The surface this antibody covers is mostly loop. One stretch mixes proline, valine and tryptophan with polar residues, another is rich in arginine and glutamate, and a little strand completes the site. It belongs to tRNA(Ile)-lysidine ligase from Gammaproteobacteria.

The target sequence, possibly a single domain of the enzyme: MAGQHETTVAWPVWQTPLALPAGLGTVQLVPGGELRRPREEESVSIRFKAPGVLHIVGRNGGRKLKKIWQEQGIPPWRRDTTPLLFYGETLIAAAGVFVTREGAAEDKEGVSLVWHA

The starting antibody Fv: VH: EVQLVQSGAEVKKPGASVKVSCKASGYTSTDEIYHWVRQAPGQGLEWIGGIYPALGSTFYRRKFQGRVTMTADTSTSTVYMELSSLRSEDTAVYYCARDDPNTPGVPAYWGQGTLVTVSS VL: DVQVTQSPSSLSASVGDRVTITCRSSQSLLAPNAPKIFSWYLHKPGKAPQLLIYEASNLASGVPDRFSGSGSGTDFTLTISSLQPEDFATYYCQQVFNNRFTFGQGTKVEIK

This is the structural model for those sequences.
Amino acid sequence: MAGQHETTVAWPVWQTPLALPAGLGTVQLVPGGELRRPREEESVSIRFKAPGVLHIVGRNGGRKLKKIWQEQGIPPWRRDTTPLLFYGETLIAAAGVFVTREGAAEDKEGVSLVWHA
Amino acid sequence: EVQLVQSGAEVKKPGASVKVSCKASGYTSTDEIYHWVRQAPGQGLEWIGGIYPALGSTFYRRKFQGRVTMTADTSTSTVYMELSSLRSEDTAVYYCARDDPNTPGVPAYWGQGTLVTVSS
Amino acid sequence: DVQVTQSPSSLSASVGDRVTITCRSSQSLLAPNAPKIFSWYLHKPGKAPQLLIYEASNLASGVPDRFSGSGSGTDFTLTISSLQPEDFATYYCQQVFNNRFTFGQGTKVEIK
Repeated sequence: MAGQHETTVAWPVWQTPLALPAGLGTVQLVPGGELRRPREEESVSIRFKAPGVLHIVGRNGGRKLKKIWQEQGIPPWRRDTTPLLFYGETLIAAAGVFVTREGAAEDKEGVSLVWHA
Repeated sequence: EVQLVQSGAEVKKPGASVKVSCKASGYTSTDEIYHWVRQAPGQGLEWIGGIYPALGSTFYRRKFQGRVTMTADTSTSTVYMELSSLRSEDTAVYYCARDDPNTPGVPAYWGQGTLVTVSS
Repeated sequence: DVQVTQSPSSLSASVGDRVTITCRSSQSLLAPNAPKIFSWYLHKPGKAPQLLIYEASNLASGVPDRFSGSGSGTDFTLTISSLQPEDFATYYCQQVFNNRFTFGQGTKVEIK
């Protein structure tokens, strides 16, 4: 079931819904919420892998995505299908699971990542 | 087939506003992006902005932010672009366009164009 | 804003010639990994623009197969394999990125 591990789904008009591959439903970025908006130079995409050390809101210290999945209680069969929001090469959020420190909104102009599976 | 019919030509003075309409017929949908694109004399195509009527979401090229307003009337399948504080360099043919449902982000169907002339 | 540079600005060709037009996106300096969506349009005076190619290489409905598109990353090409009299027009590439739609400056194709 898991889609391509290295699949990147472009979201060039992020103010409209994005259909996900493999029947994973749709995502939206809706006004209001804890995520910052993309900066002008940042592309927007959905991926299903995020390498490297991540720093998420509500936790101290960095850790890799596998450990975050374990700590958040995400079952193994959902890990490869949970949409990961990227601005450029920066992970912003995992839909319904966490927000990274780099993705946190600094003001009231934030957005929310909504996943309709 | 989708057809987009635009309102007629306009002549305006500097400082005025203009509102151009674009009515869709045939297959009509609120789930597709509508775009406005212009071409000034001797110039290329210039994207102004777009509207997603299903959510009322608008997104404008930065150059036009603050001077352009795009709206939609879903009951009549019509979108509008209003450009304010007109200058002579705003003289152009203004086109509306709509995405094909199968190719989001690709303006596929185009209106006939509306000439807006800004002169003293 | 991301720039899209189209080349050449104009060209003269004869019926039957192979014509190649290129576009380059300035985004390569900050190389975000997200794919870009490139399209090609034909525009004649007094008429609406016409979509020729979408998503870099897909032929739009009703467009003759003498038109083809290729490319990836930052460099994209439109090819007309055998120019016909009706192909005299200005051609534009177009990219979409972060809610921004950007046209190249256009390439005017004229008959010799």

Numbering runs sequentially along each chain and follows no antibody scheme. Every structure and binding change here is a computer prediction, not a measurement.

At the start, light-chain CDR-L3 touches both target loops, while heavy-chain CDR-H1 and CDR-H2 rest on the stretch from V13 to P17. Each design is built from, and compared with, the best so far, which we call the working design.

What does light-chain I37->R do in CDR-L1? Computed binding goes down. Arginine rests against target P12 as isoleucine does, but light-chain N98 loses its hydrogen bond to the target E40 backbone. The long, charged side chain may disturb its neighbors.

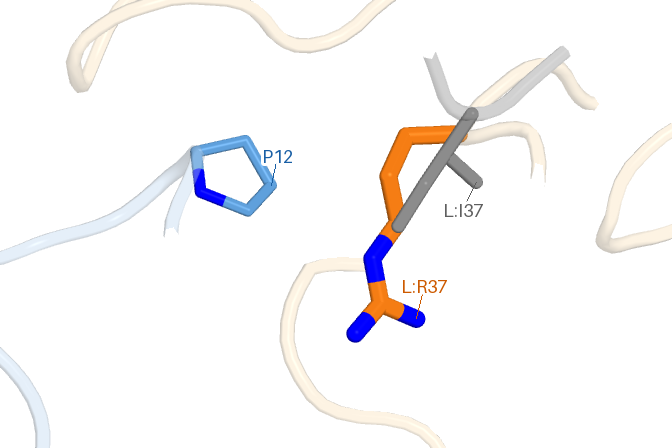
Light-chain I37->R beside target P12, with the old side chain gray, the new one orange and the target blue. Only one of the repeated predictions is pictured each time, with dashes for its possible hydrogen bonds; only those that persist from model to model count as bonds in the text.

How about heavy-chain I33->V and F59->E with light-chain L30->K and N99->D? This design underperforms badly in silico and cannot be placed reliably on the target. In the working design, light-chain N99 hydrogen-bonds to the backbone of target P12 and W14, and heavy-chain F59 covers V13 and Q15. Negative charges may be costly against this uncharged stretch, though no single replacement can be blamed.

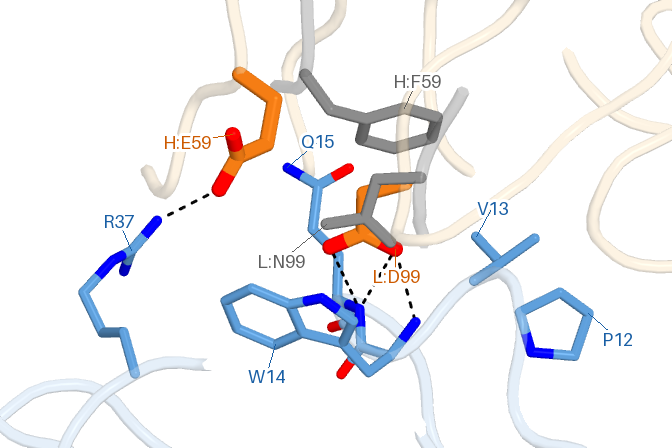
Light-chain N99->D and heavy-chain F59->E with target P12 through Q15 and R37.

Does pairing heavy-chain I33->L with L55->F matter? Computed binding holds level, so neither is kept. In CDR-H2, F55 reaches target V30 and P31, where leucine only grazes Q15 and Q28. In CDR-H1, L33 keeps target T16 but gives up V13. Gain and loss may cancel.

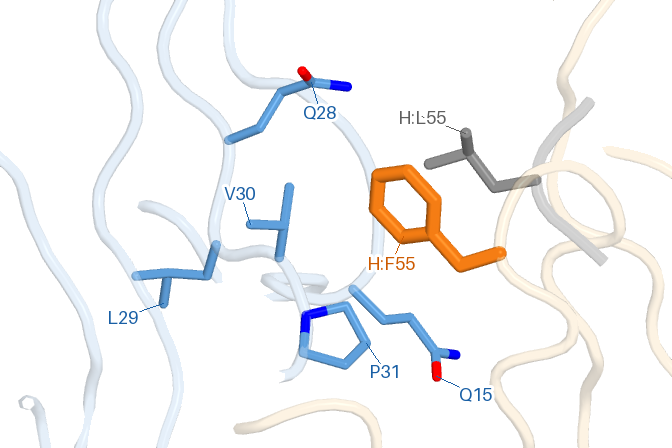
Heavy-chain L55->F with target Q15 and Q28 through P31.

What happens with heavy-chain S57->K plus light-chain P32->T, N99->R and F101->I? The design is predicted to bind far more weakly, and its position on the target is uncertain. Of the original residues, light-chain N99 is the most engaged, and both it and F101 touch target V13. Arginine may be too long to reproduce asparagine's close fit, but its effect is not isolated.

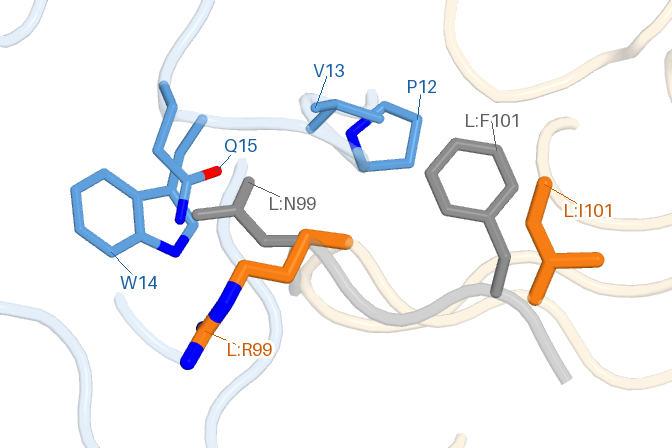
Light-chain N99->R and F101->I beside target P12 through Q15.

And heavy-chain I33->V, Y52->P and G105->R with light-chain N98->H? Computed binding drops steeply, leaving no trustworthy model of the complex. Light-chain N98 normally bridges the target loops, hydrogen-bonding to P12, W14 and the backbone of R39, E40 and E42. Histidine probably cannot match that geometry, and proline also removes the heavy-chain Y52 ring from target T16 and P17.

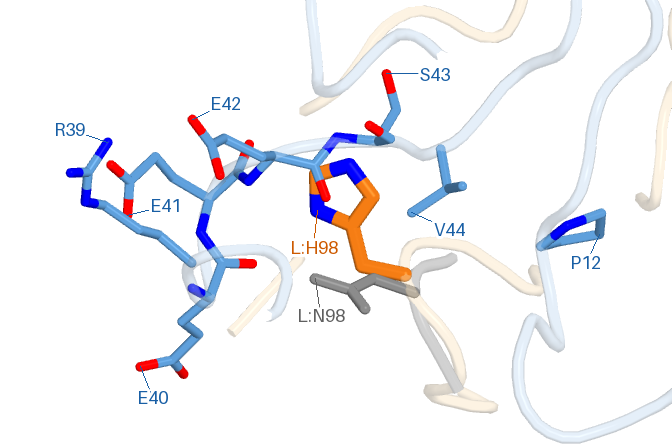
Light-chain N98->H, overlaid on the earlier pose, with target P12 and R39 through V44.

How does heavy-chain L55->H fare alongside light-chain N98->M? It underperforms by a wide margin in silico, with no dependable placement. Heavy-chain L55 only skims the target, so suspicion falls on light-chain N98. Methionine lacks the amide that lets asparagine both donate and accept hydrogen bonds.

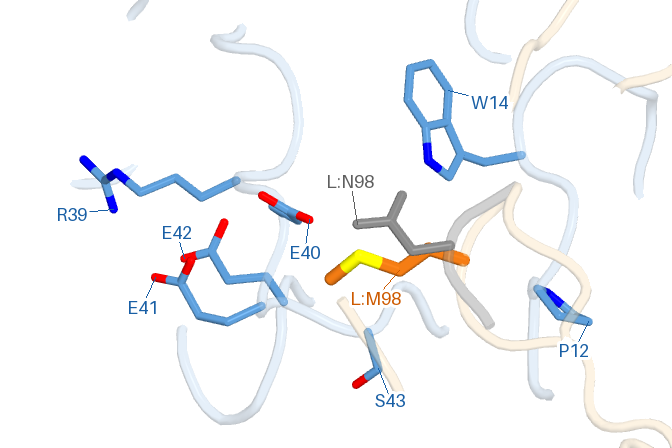
Light-chain N98->M, overlaid on the earlier pose, with target P12, W14 and R39 through S43.

What about heavy-chain N102->G in CDR-H3? It is predicted to bind more tightly and becomes the working design. Neither residue has a lasting contact with the target. Elsewhere, light-chain Q27 and R100 gain hydrogen bonds to the backbone of target E41 and E40, respectively, and light-chain N99 meets Q15. Glycine's flexibility may let the neighboring loops settle closer.

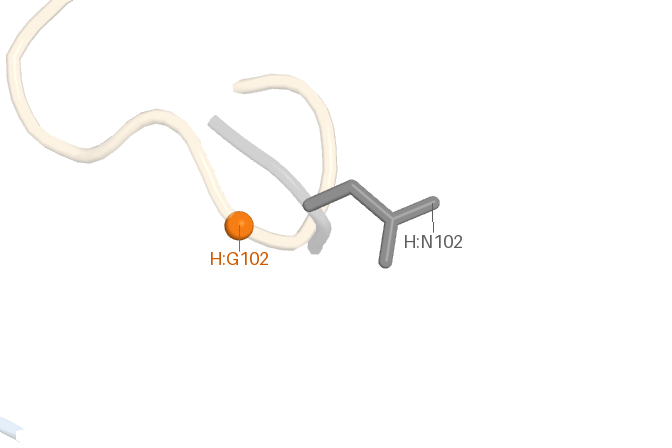
Heavy-chain N102->G, with no target residue near enough to draw.

What follows from heavy-chain L55->D? Computed binding goes down. Leucine brushes target Q28, whereas aspartate makes no consistent contact, and light-chain I37 picks up target P12. These small changes do not readily explain the decline.

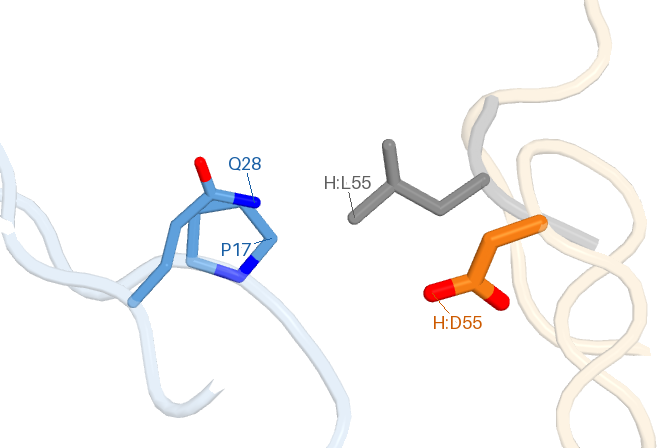
Heavy-chain L55->D with target P17 and Q28.

Where do heavy-chain Y52->W and F59->L with light-chain Q27->N and R100->Y lead? To a large fall in computed binding, with the antibody shifting position. Heavy-chain W52 adds target Q15, while L59 trades V13 and Q15 for W14. Both light-chain replacements lose hydrogen bonds to the acidic loop's backbone, and light-chain V96 leaves target P12. New CDR-H2 contacts, including those with target V30 and P31, apparently cannot compensate.

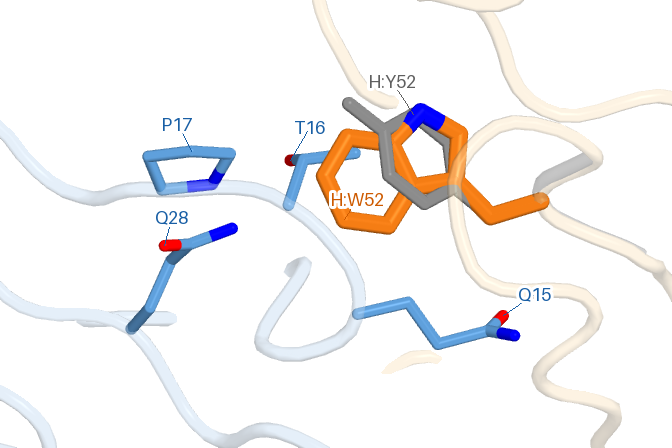
Heavy-chain Y52->W with target Q15, T16, P17 and Q28, the old binder overlaid on the new pose.

Does light-chain N33->Y in CDR-L1 make a difference? Predicted binding is about the same, and the working design stands. Asparagine touches target A10, and tyrosine extends this to P12, S43 and a hydrogen bond with the V44 backbone. However, light-chain R100 loses its hydrogen bond to target E40, which may offset the gain.

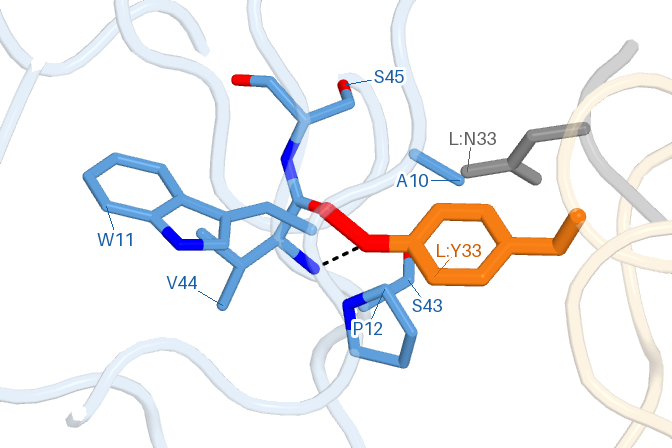
Light-chain N33->Y with target A10 through P12 and S43 through S45.

What if heavy-chain L55->D, P101->V and P104->V join light-chain F101->V? The combination underperforms in silico. In CDR-H3, V104 gains target V13 and V101 stays out of contact. In the light chain, V101 lets go of target V13 and Q27 loses its bond to E41. Since L55->D alone lowers computed binding in this background, the valines need not be responsible.

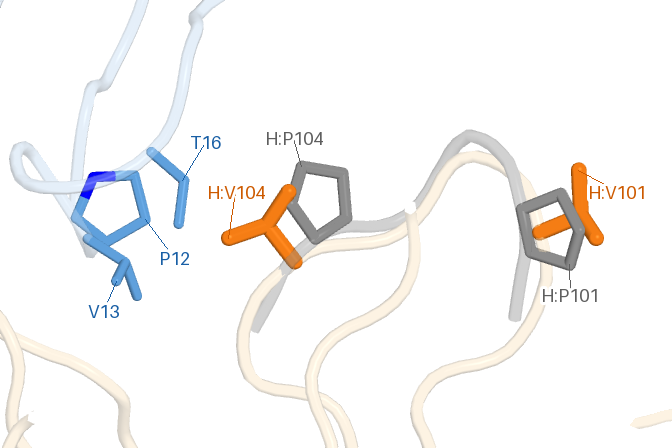
Heavy-chain P104->V and P101->V with target P12, V13 and T16.

How do heavy-chain E32->I and light-chain F97->L perform together? Computed binding goes up, and both carry forward. Heavy-chain position 32, in CDR-H1, has no stable target contact either way. Light-chain L97 keeps target S43 but loses E41 and E42, while light-chain I37 gains P12. The contacts offer little explanation, though removing a negative charge might help against an acidic site.

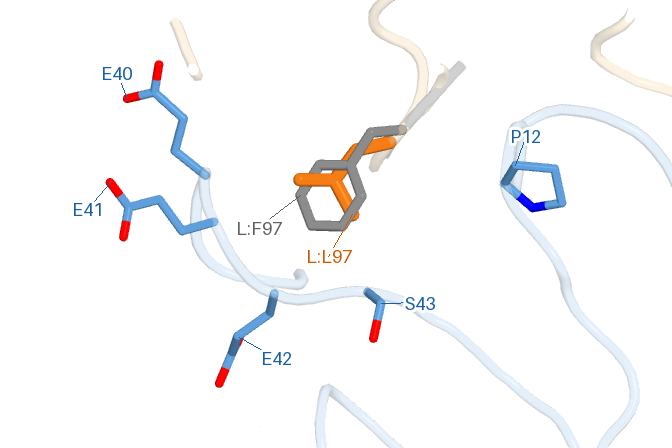
Light-chain F97->L with target P12 and E40 through S43.

What comes of light-chain L29->N, P32->D, L97->F and F101->I? This design outperforms the working design in silico and takes its place. The restored F97 again spans target E41 through S43, I101 releases V13, D32 grazes T8 where proline grazed E89, and position 29 remains out of contact. The heavy chain adjusts too: Y52 meets target Q15, S57 hydrogen-bonds to it and F59 gains W14, while some contacts with V13 and P17 disappear. Credit belongs to the set as a whole.

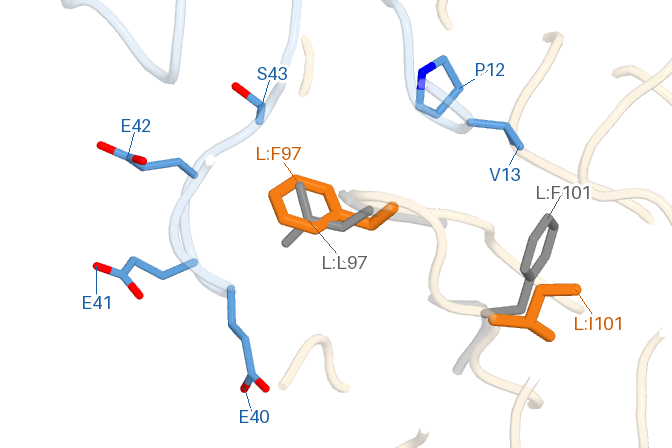
Light-chain L97->F and F101->I with target P12, V13 and E40 through S43.

What does heavy-chain L55->D do in this background? Computed binding is essentially unchanged, so leucine stays. Leucine now lies against target P31, which aspartate only skims. The same replacement lowered computed binding earlier, so its cost seems to depend on the rest of the interface.

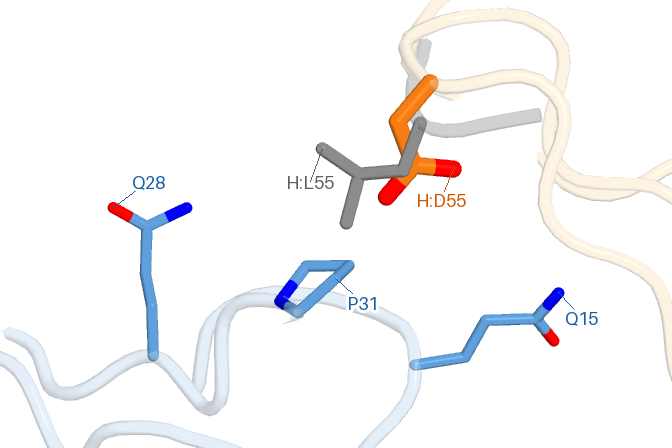
Heavy-chain L55->D with target Q15, Q28 and P31.

And light-chain A31->Y in CDR-L1? It performs about equally in silico and is not kept. Alanine makes no lasting contact, whereas tyrosine touches target A10, P12 and S43 and hydrogen-bonds to the V44 backbone. Tyrosine at light-chain position 33 reaches the same patch, and in neither case does more contact mean tighter predicted binding.

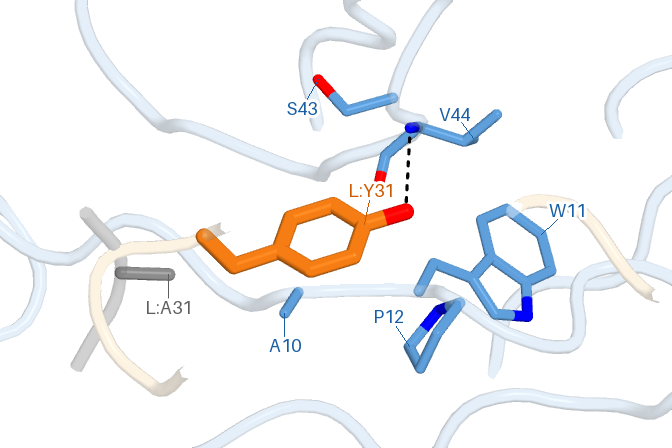
Light-chain A31->Y with target A10 through P12, S43 and V44, the old binder overlaid on the new pose.

What is the effect of heavy-chain P104->M with light-chain N99->E? The pair is predicted to bind much more weakly, and no reliable complex emerges. In the working design, heavy-chain P104 touches target V13, while light-chain N99 lies along V13 through Q15 and bonds to the backbone there. Glutamate is longer, charged and cannot donate a side-chain hydrogen bond, making it a plausible cause, although methionine may contribute.

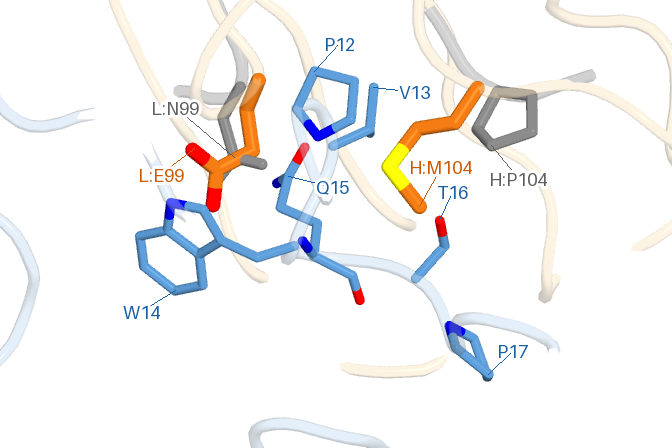
Light-chain N99->E and heavy-chain P104->M, overlaid on the earlier pose, with target P12 through P17.

The best design overall carries heavy-chain E32->I and N102->G with light-chain L29->N, P32->D and F101->I. It is predicted to bind far more tightly than the start, with a confidently modelled interface.

Its sequence: VH: EVQLVQSGAEVKKPGASVKVSCKASGYTSTDIIYHWVRQAPGQGLEWIGGIYPALGSTFYRRKFQGRVTMTADTSTSTVYMELSSLRSEDTAVYYCARDDPGTPGVPAYWGQGTLVTVSS VL: DVQVTQSPSSLSASVGDRVTITCRSSQSNLADNAPKIFSWYLHKPGKAPQLLIYEASNLASGVPDRFSGSGSGTDFTLTISSLQPEDFATYYCQQVFNNRITFGQGTKVEIK

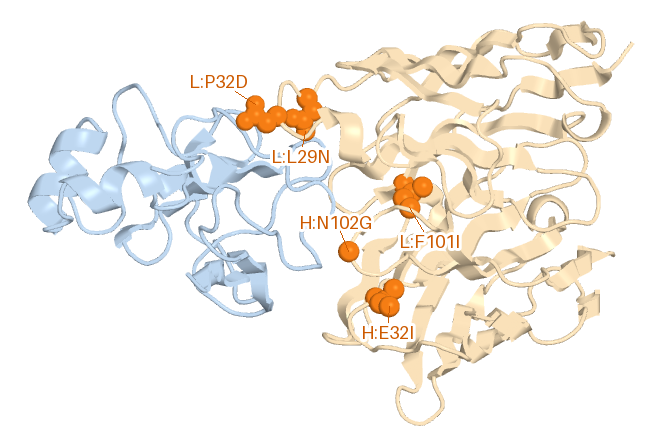
The final complex, with the target pale blue, the binder pale orange and side chains that differ from the start as orange spheres.

Against this target, the predictions favor a CDR-L3 that hydrogen-bonds to exposed loop backbone through small, neutral amides at light-chain N98 and N99. Every design replacing either suffers a large computed loss, although each also carries other replacements. Around that core, they favor nonpolar side chains at light-chain I37 and V96 for target P12, and aromatic rings at heavy-chain Y52 and F59 along target W14 through T16. At the acidic loop, heavy-chain R62 and light-chain R100 supply positive partners for target E40, and light-chain position 97 takes phenylalanine or, in one improved design, leucine.

Away from direct contact, glycine at heavy-chain position 102 is the only replacement shown to raise computed binding alone. The predictions argue against bulky or charged substitutes for the two asparagines, arginine at light-chain position 37 and, in some backgrounds, aspartate at heavy-chain position 55. Extra aromatic rings at the rim add contact but bring no clear predicted gain.